The target is proteasome assembly chaperone 3 from the Asgard group, possibly a single domain of it: MDAKNINDFDVETKTGSLRVRVMYLENGLIILLSDSSEFRLGNTAVSIPEGRGRNEPASTTLFSKAMDSTLARTLAERISSWTEKSCILVVSVKDFDRASTMGVMRALKQHLQQE

The starting binder is a nanobody (VHH) of 126 residues: QVQLVESGGGLVQAGGSLRLSCAVSGRISSNYAAGWFRQAPGKEREFVATINVDPVIKLYADSVKGRFTISRDTAKNMVFLQMNSLKIEDTALYYCAVGDVKLGPREPEPSDYDYWGQGTQVTVSS

Backbone model:
Amino acid sequence: MDAKNINDFDVETKTGSLRVRVMYLENGLIILLSDSSEFRLGNTAVSIPEGRGRNEPASTTLFSKAMDSTLARTLAERISSWTEKSCILVVSVKDFDRASTMGVMRALKQHLQQE
Amino acid sequence: QVQLVESGGGLVQAGGSLRLSCAVSGRISSNYAAGWFRQAPGKEREFVATINVDPVIKLYADSVKGRFTISRDTAKNMVFLQMNSLKIEDTALYYCAVGDVKLGPREPEPSDYDYWGQGTQVTVSS
């Protein structure tokens, strides 16, 4: 019954199954998304939560194309807002779209906000 | 009022495959999760896999990841466990269960599930 520092689960979306790995660090989260049996480097978004002197999360990306960058940043910023933690989000999903992002967002919200 | 009946167990050689089925009768909420647990002689019942519907999330015990796949046919009220690359240590009585389970950082426990089947035996030989 102890929570693990590394939690894996699958999320079914309209375009297929996505694998999710959530890694809990003392001061942040690393979250990996993959549409294959292996986790790989990919479109990476890094975000920090809102703080005093800032009224919005801050984020940036690596290894990204324009649309993929927007969705990954949006998801990372939401995760940081929910958890009040910095987040590194790695997306290795071919054709990551709004529908997949929303499905993953709902699953991650359920996982990260469990009491 | 909710009854679960497992089938598909049997004797199989190590490295082989089996597909377990769980027929659910009675009314089941679309919010209920379905899962598989197993119990070897002298051991406590342990988590194997679970599937939630909204959002659709599948979770597996570390010992079965990559080998087992849980799935569901809501039209037929069926839950399945496809077991591949079976090992001798997979030998156990396998139970299907349903309940109001929300996934989080902790692994599901038997007490999280409301209804249970009688179990189907899986025996893996060398």
């Amino acid at each position: 019954m102890d929570a693990k520092n590394i939690n894996d689960f699958d999320v079914e979306t309209k375009t297929g199954s996505l694998r999710v790995r959530v890694m809990y660090l003392e001061n942040g989260l690393i979250i990996l998304l993959s549409d294959s049996s292996e986790f790989r480097l990919g479109n990476t978004a890094v975000s920090i939560p809102e703080g005093r002197g800032r009224n919005e999360p801050a984020s940036t990306t690596l290894f990204s194309k324009a649309m993929d960058s927007t969705l990954a940043r949006t998801l990372a910023e939401r995760i940081s807002s929910w958890t009040e933690k910095s987040c590194i989000l790695v997306v290795s999903v071919k054709d990551f779209d709004r529908a997949s992002t929303m499905g993953v967002m709902r699953a991650l919200k359920q996982h990260l906000q469990q009491e | 009022q909710v009854q679960l009946v497992e089938s598909g167990g049997g004797l199989v050689q190590a490295g082989g495959s089996l597909r377990l089925s769980c027929a659910v009768s009675g009314r089941i909420s679309s919010n209920y999760a379905a899962g598989w647990f197993r119990q070897a002689p002298g051991k406590e019942r342990e988590f194997v896999a679970t599937i939630n519907v909204d959002p659709v999330i599948k979770l597996y015990a570390d010992s079965v990841k990559g080998r087992f796949t849980i799935s569901r046919d809501t039209a037929k009220n069926m839950v399945f466990l496809q077991m591949n690359s079976l090992k001798i240590e997979d030998t156990a009585l396998y139970y299907c269960a349903v309940g109001d389970v929300k996934l989080g950082p902790r692994e599901p426990e038997p007490s999280d599930y409301d209804y249970w089947g009688q179990g189907t035996q899986v025996t893996v030989s060398s």

The site combines the target's N-terminal loop, a strand running from N7 to E12, and a helix bearing R106, A107, Q110 and H111. The binder's CDR2 pairs with the strand through backbone hydrogen bonds and also leans on the helix, while CDR3 reaches the N-terminal loop. Residues are numbered sequentially along each chain, not by an antibody scheme. Every structure, and every gain, loss or lack of change, is a computational estimate rather than a measurement.

## Variant 1: I57M/K58M

The CDR2 swaps I57M/K58M are favored by the calculation over the start and give the new running best. M57 keeps the isoleucine's contacts with target F9 and A107 and extends to Q110. M58 gives up the lysine's salt bridge to target E12, but retains the backbone hydrogen bond to D10 and now rests against that residue. Flexible, nonpolar side chains may fit well enough to offset the lost charge pair, though neither swap can be credited alone.

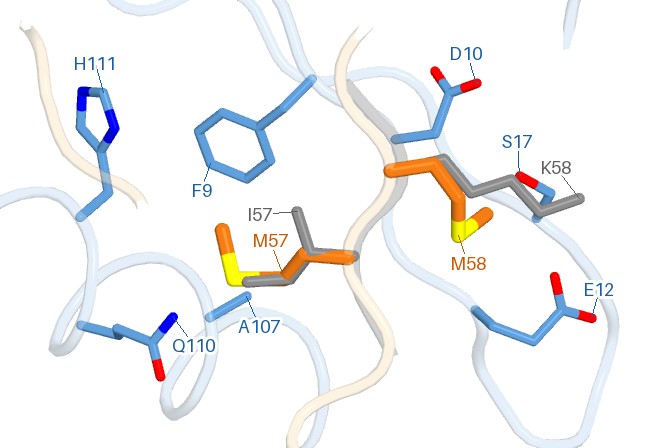
I57M/K58M near target F9, D10, E12, A107 and Q110, with old side chains gray, new ones orange and target residues blue. The close-ups each come from a single predicted structure, whose polar contacts are dashed; the discussion ignores those that don't recur across predictions.

## Variant 2: N52Y

N52Y, in CDR2, leaves predicted binding about the same and is not kept. The asparagine only grazes target Q110, and the tyrosine finds no lasting partner. Elsewhere, binder L103 gains contact with target F9 while binder P105 loses target Y24 and Q114, changes that may cancel.

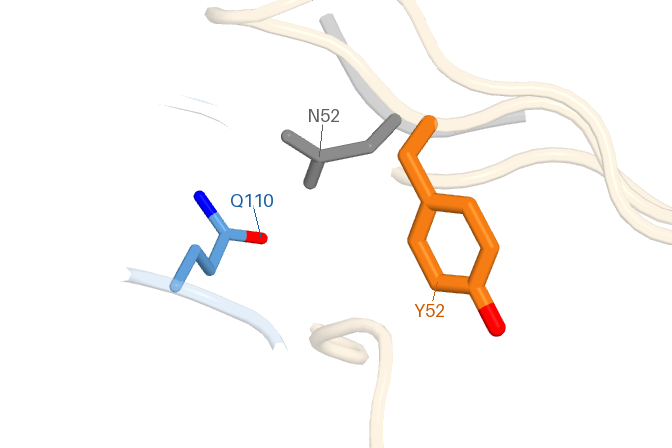
N52Y beside target Q110.

## Variant 3: P55K/R106F

The binder swaps P55K/R106F are strongly disfavored by the calculation and are dropped. In the running best, P55 of CDR2 sits against target R106 and A107, and the binder's own R106, in CDR3, touches target M1. The variant cannot be placed reliably, so its contacts are unknown. A lysine might be repelled by the target's arginine, and losing proline might loosen CDR2, but either swap could be responsible.

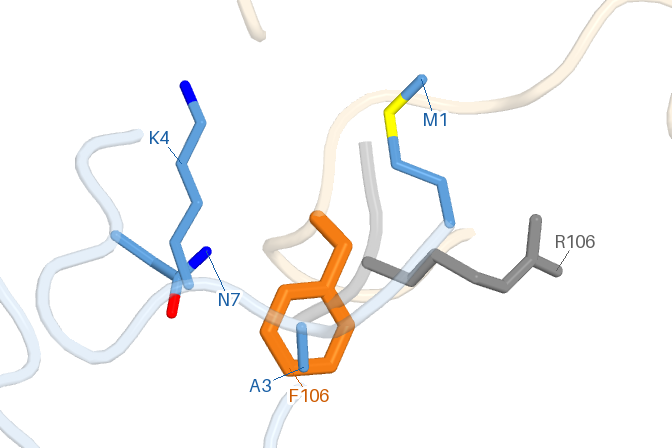
Binder R106F laid onto the earlier design's pose, near target M1, A3, K4 and N7.

## Variant 4: L59M/P105V

With L59M/P105V, the nanobody is predicted to bind more weakly, so the running best stands. Position 59 in CDR2 makes only marginal contact either way. In CDR3, P105 forms backbone hydrogen bonds to target K4 and N7 and lies against Y24, H111 and Q114. Valine keeps Y24 and adds A3 but loses the rest, and binder M57 parts from target Q110. The contacts point toward position 105, although the swaps are not separated.

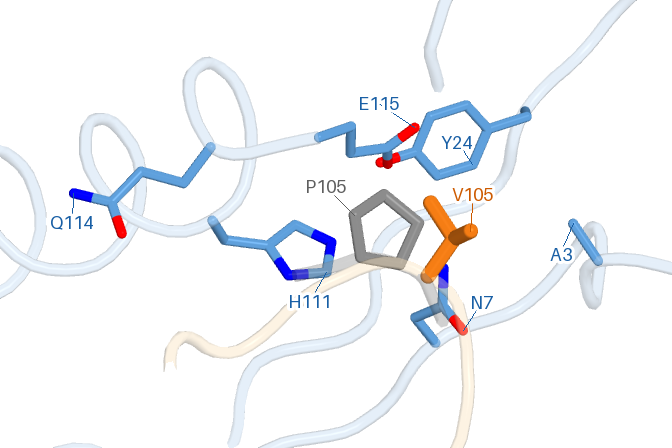
P105V among target A3, N7, Y24, H111 and Q114.

## Variant 5: P105R

P105R is predicted to tighten binding and joins the running best. The arginine lies along target A3 and Y24, keeps the backbone hydrogen bond to N7, and hydrogen-bonds to N5 and the backbone of K4. The proline's contacts with target H111 and Q114 are lost. A long side chain with a hydrogen-donating tip appears to suit the polar groups of the target's N-terminal loop.

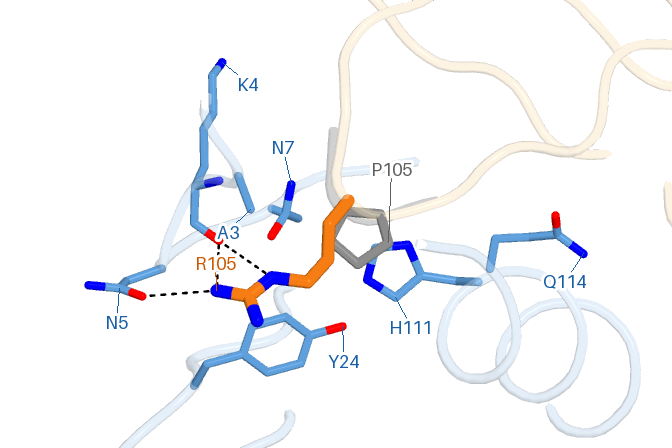
P105R with target A3, K4, N5, N7 and Y24.

## Variant 6: L59Y

L59Y is favored by the calculation and is carried forward. Where the leucine merely brushes target D8 and F9, the tyrosine settles against F9 and hydrogen-bonds to H111. Binder G104 loses its backbone hydrogen bond to that histidine. The gain plausibly comes from a ring and hydroxyl that link the target's strand and helix through a single side chain.

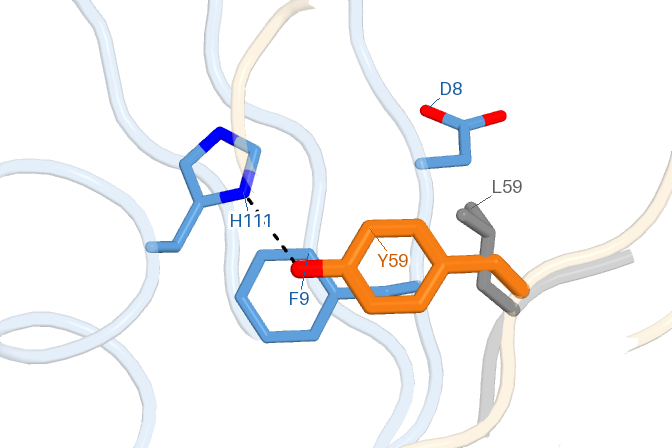
L59Y beside target D8, F9 and H111.

## Variant 7: R105T

The R105T variant is predicted to bind far more weakly and is discarded. Threonine has only glancing contact with target A3, K4, N7 and H111, and the arginine's hydrogen bonds and its contact with target Y24 disappear. Binder E109 also stops resting against target M1. Threonine is polar, but its short, branched side chain probably cannot span this part of the site.

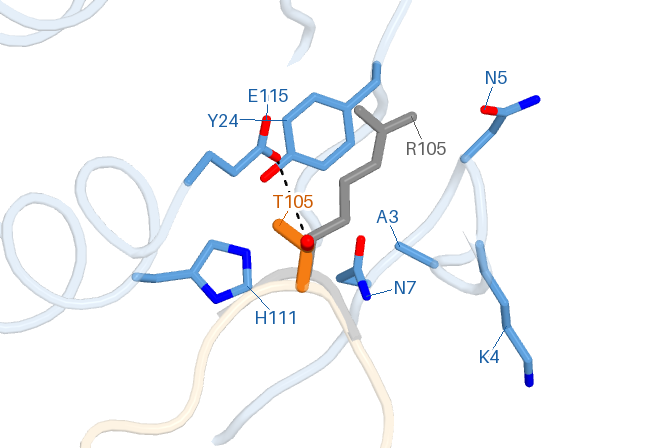
R105T among target A3, K4, N5, N7 and Y24.

## Variant 8: L103S

L103S, in CDR3, is neutral in the calculation, and the leucine stays. It only skims target Q110, H111 and Q114, and serine does much the same with Q110 and Q114. The leucine seems to bury too little surface here for its removal to matter.

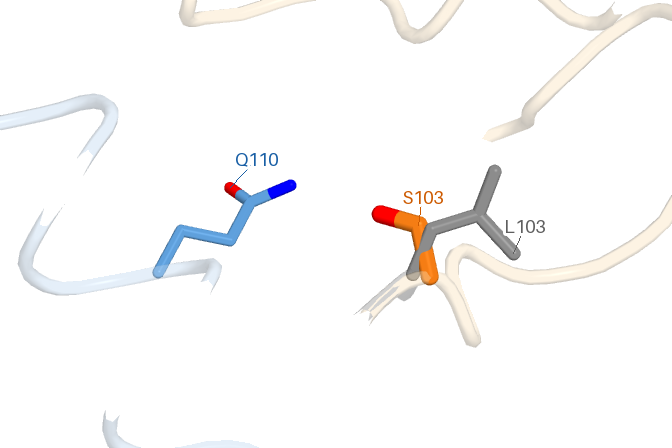
L103S next to target Q110.

## Variant 9: Y59D/K102N

Y59D/K102N is heavily disfavored by the calculation and is not adopted. The swaps remove the tyrosine that engages target F9 and H111 and the CDR3 lysine that lies against target Q114. No dependable model of the complex results. An aspartate close to target D8 could be repelled, but the loss of binder K102 may matter as much.

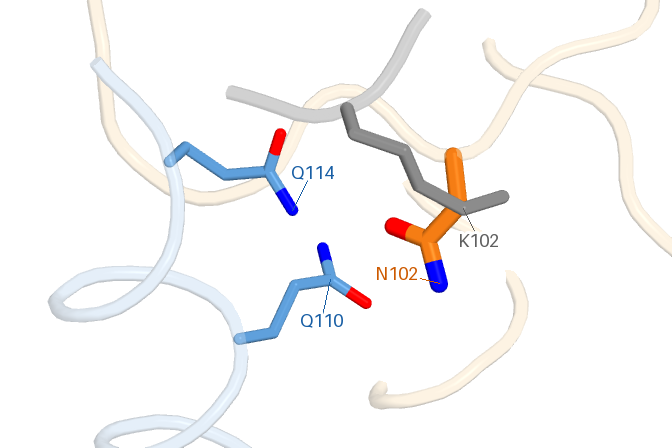
K102N laid onto the earlier design's pose, with target Q110 and Q114.

## Variant 10: P55S/K102S

With P55S/K102S, predicted binding is much weaker, and the running best is unchanged. The binder's position becomes too uncertain to assign new contacts. Both original residues lean on the helical side of the site, P55 on target R106 and A107 and K102 on target Q114. Small, polar serines may offer too little surface there, though the cost cannot be divided between them.

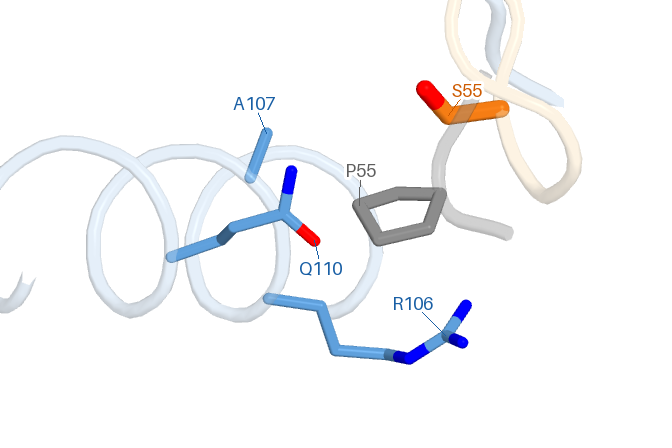
P55S laid onto the earlier design's pose, beside target R106, A107 and Q110.

## Variant 11: Y59E/K102S

The Y59E/K102S variant is predicted to bind far more weakly and is set aside. It yields no trustworthy arrangement to show what becomes of the contacts with target F9, H111 and Q114. As in variant 9, an acid replaces the ring near target D8 while a positive charge is removed. Electrostatic repulsion and lost packing are both plausible causes.

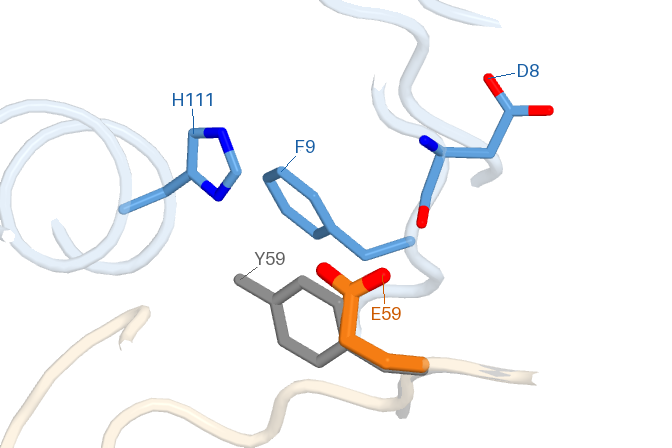
Y59E laid onto the earlier design's pose, near target D8, F9 and H111.

## Variant 12: E107F

E107F, in CDR3, makes no appreciable difference to predicted binding and is not retained. The glutamate is at the fringe of target M1, and the phenylalanine at the fringe of target K4. Tolerance of such different side chains suggests a position that faces mostly solvent.

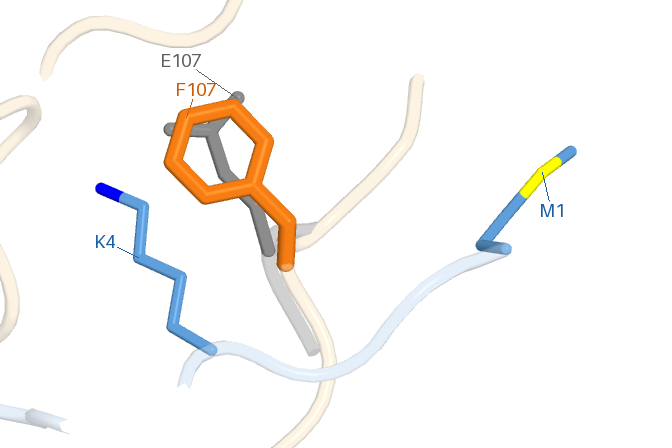
E107F near target M1 and K4.

## Variant 13: D54W/Y59M

The CDR2 pair D54W/Y59M is disfavored by the calculation and is dropped. W54 replaces a salt bridge to target R106 with packing against it, and adds a backbone hydrogen bond to target Q110. M59 loses the tyrosine's hold on target F9 and H111 and scarcely reaches D8. Binder P55, K102 and L103 all gain contacts with the target helix, yet these apparently do not repay what is lost.

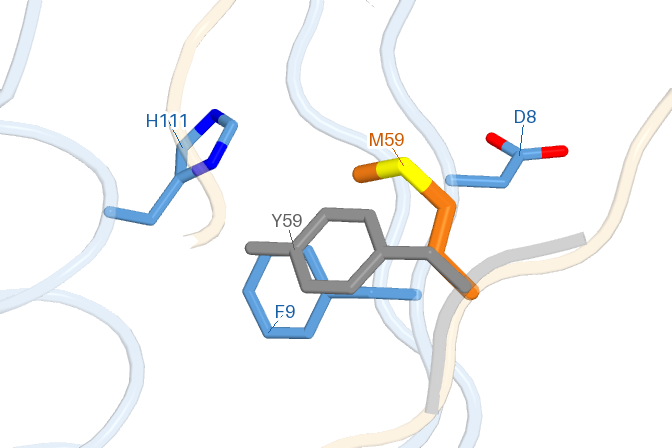
Y59M with target D8, F9 and H111.

## Variant 14: E109D

E109D, in CDR3, comes out level with the running best in the calculation, so E109 remains. The glutamate rests against target M1 and hydrogen-bonds to its backbone, whereas the shorter aspartate holds no steady contact. Chain ends are often mobile, which may make this interaction worth little.

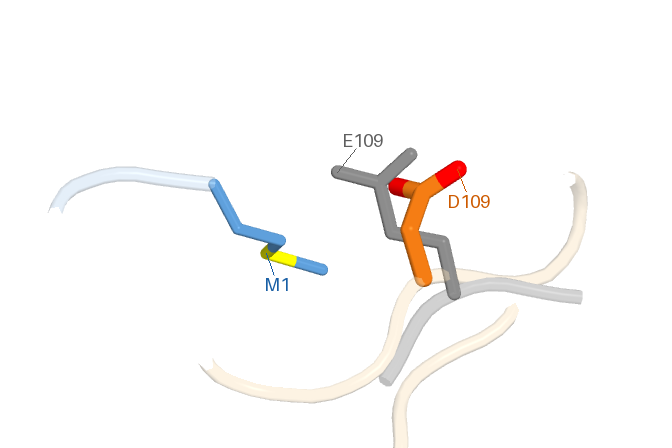
E109D beside target M1.

## Variant 15: D54N

D54N leaves predicted binding essentially unchanged and is not carried forward. The swap preserves size but removes the charge, ending the salt bridge to target R106 and leaving a faint contact with Q110. Framework residue K65 of the binder gains packing against target D8. The lost bridge seems dispensable, which hints that its loss alone does not explain variant 13.

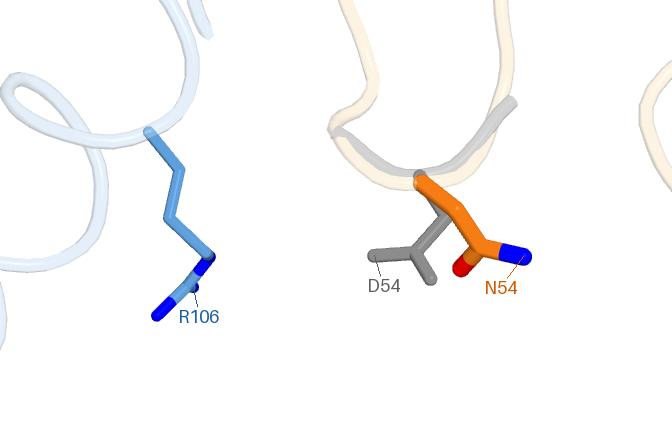
D54N next to target R106.

## Variant 16: E109K

E109K is neither favored nor disfavored by the calculation, and the running best holds. The lysine loses the glutamate's contacts with target M1, while binder K65 again settles against target D8. Since both shortening and charge reversal are tolerated, position 109 probably contributes little.

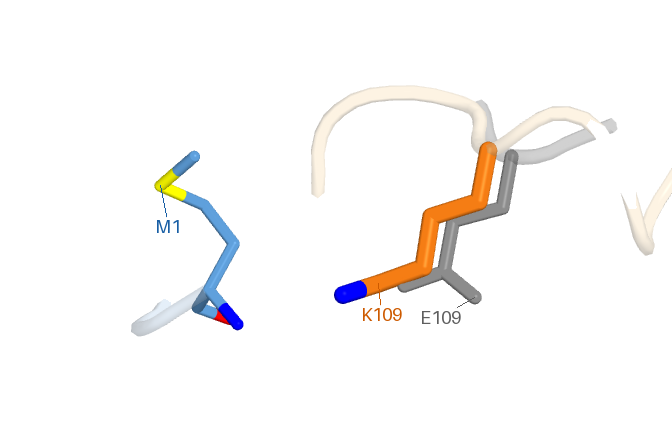
E109K beside target M1.

## Variant 17: Y59L/L103I

The Y59L/L103I variant is predicted to bind more tightly and becomes the running best. L59 returns to light contact with target D8 and F9, while I103 takes over the tyrosine's partners, resting against F9 and hydrogen-bonding to H111 through its backbone. Binder K102 gains target Q110, and binder R105 exchanges its backbone hydrogen bond to target N7 for one to K4. Framework residue D62 of the binder loses its salt bridge to target K4.

This sequence differs from variant 5 only by L103I, and it surpasses variant 6, which had already surpassed variant 5. Isoleucine therefore earns the credit when position 59 is leucine. Its branching near the backbone may help seat CDR3 against the target.

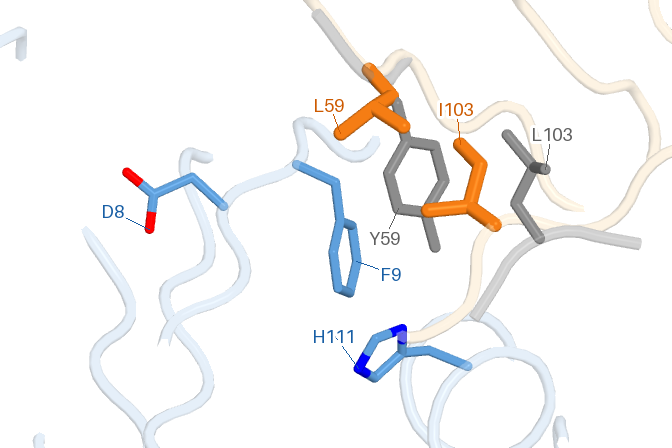
Y59L/L103I with target D8, F9 and H111.

## The resulting design

The overall best is variant 17, which carries I57M/K58M/L103I/P105R relative to the start: QVQLVESGGGLVQAGGSLRLSCAVSGRISSNYAAGWFRQAPGKEREFVATINVDPVMMLYADSVKGRFTISRDTAKNMVFLQMNSLKIEDTALYYCAVGDVKIGRREPEPSDYDYWGQGTQVTVSS

It is predicted to bind far more tightly than the starting nanobody, and its interface is modelled with confidence.

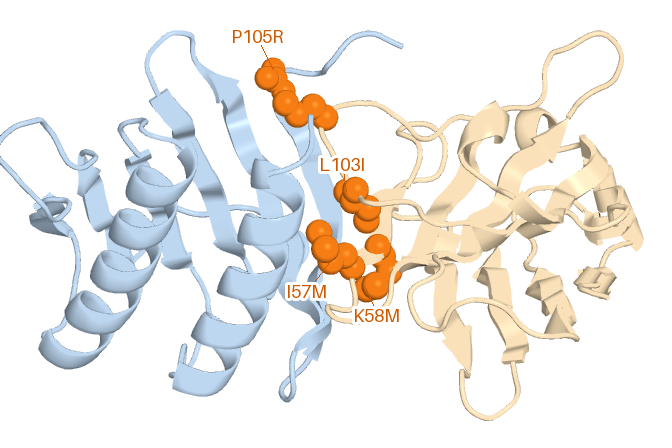
The whole final complex, with the target pale blue, the binder pale orange and the side chains of I57M/K58M/L103I/P105R as orange spheres.

The predictions favor a binder that engages the target's strand, helix and N-terminal loop together. In CDR2, the backbones of V56 and M58 pair with target E12 and D10. Methionines at binder positions 57 and 58 are favored as a pair, with M57 covering target F9 and A107. Target F9 and H111 appear to want a hydrophobic surface and a hydrogen-bond partner. Binder Y59 can supply both, but I103 alongside L59 is preferred, and Y59 with I103 is untested. At the N-terminal loop, the preferred residue for binder position 105 is arginine, with its reach and hydrogen-bonding tip.

The calculations argue against threonine at binder position 105. They also support keeping binder P55, K102 and R106 and avoiding acids at 59, although that evidence comes only from paired swaps. Binder positions 52, 107 and 109, and the charge at 54, are indifferent to the single swaps tried. The predicted gains go with close packing and hydrogen bonding around target F9, H111 and the N-terminal loop, even where a salt bridge is given up.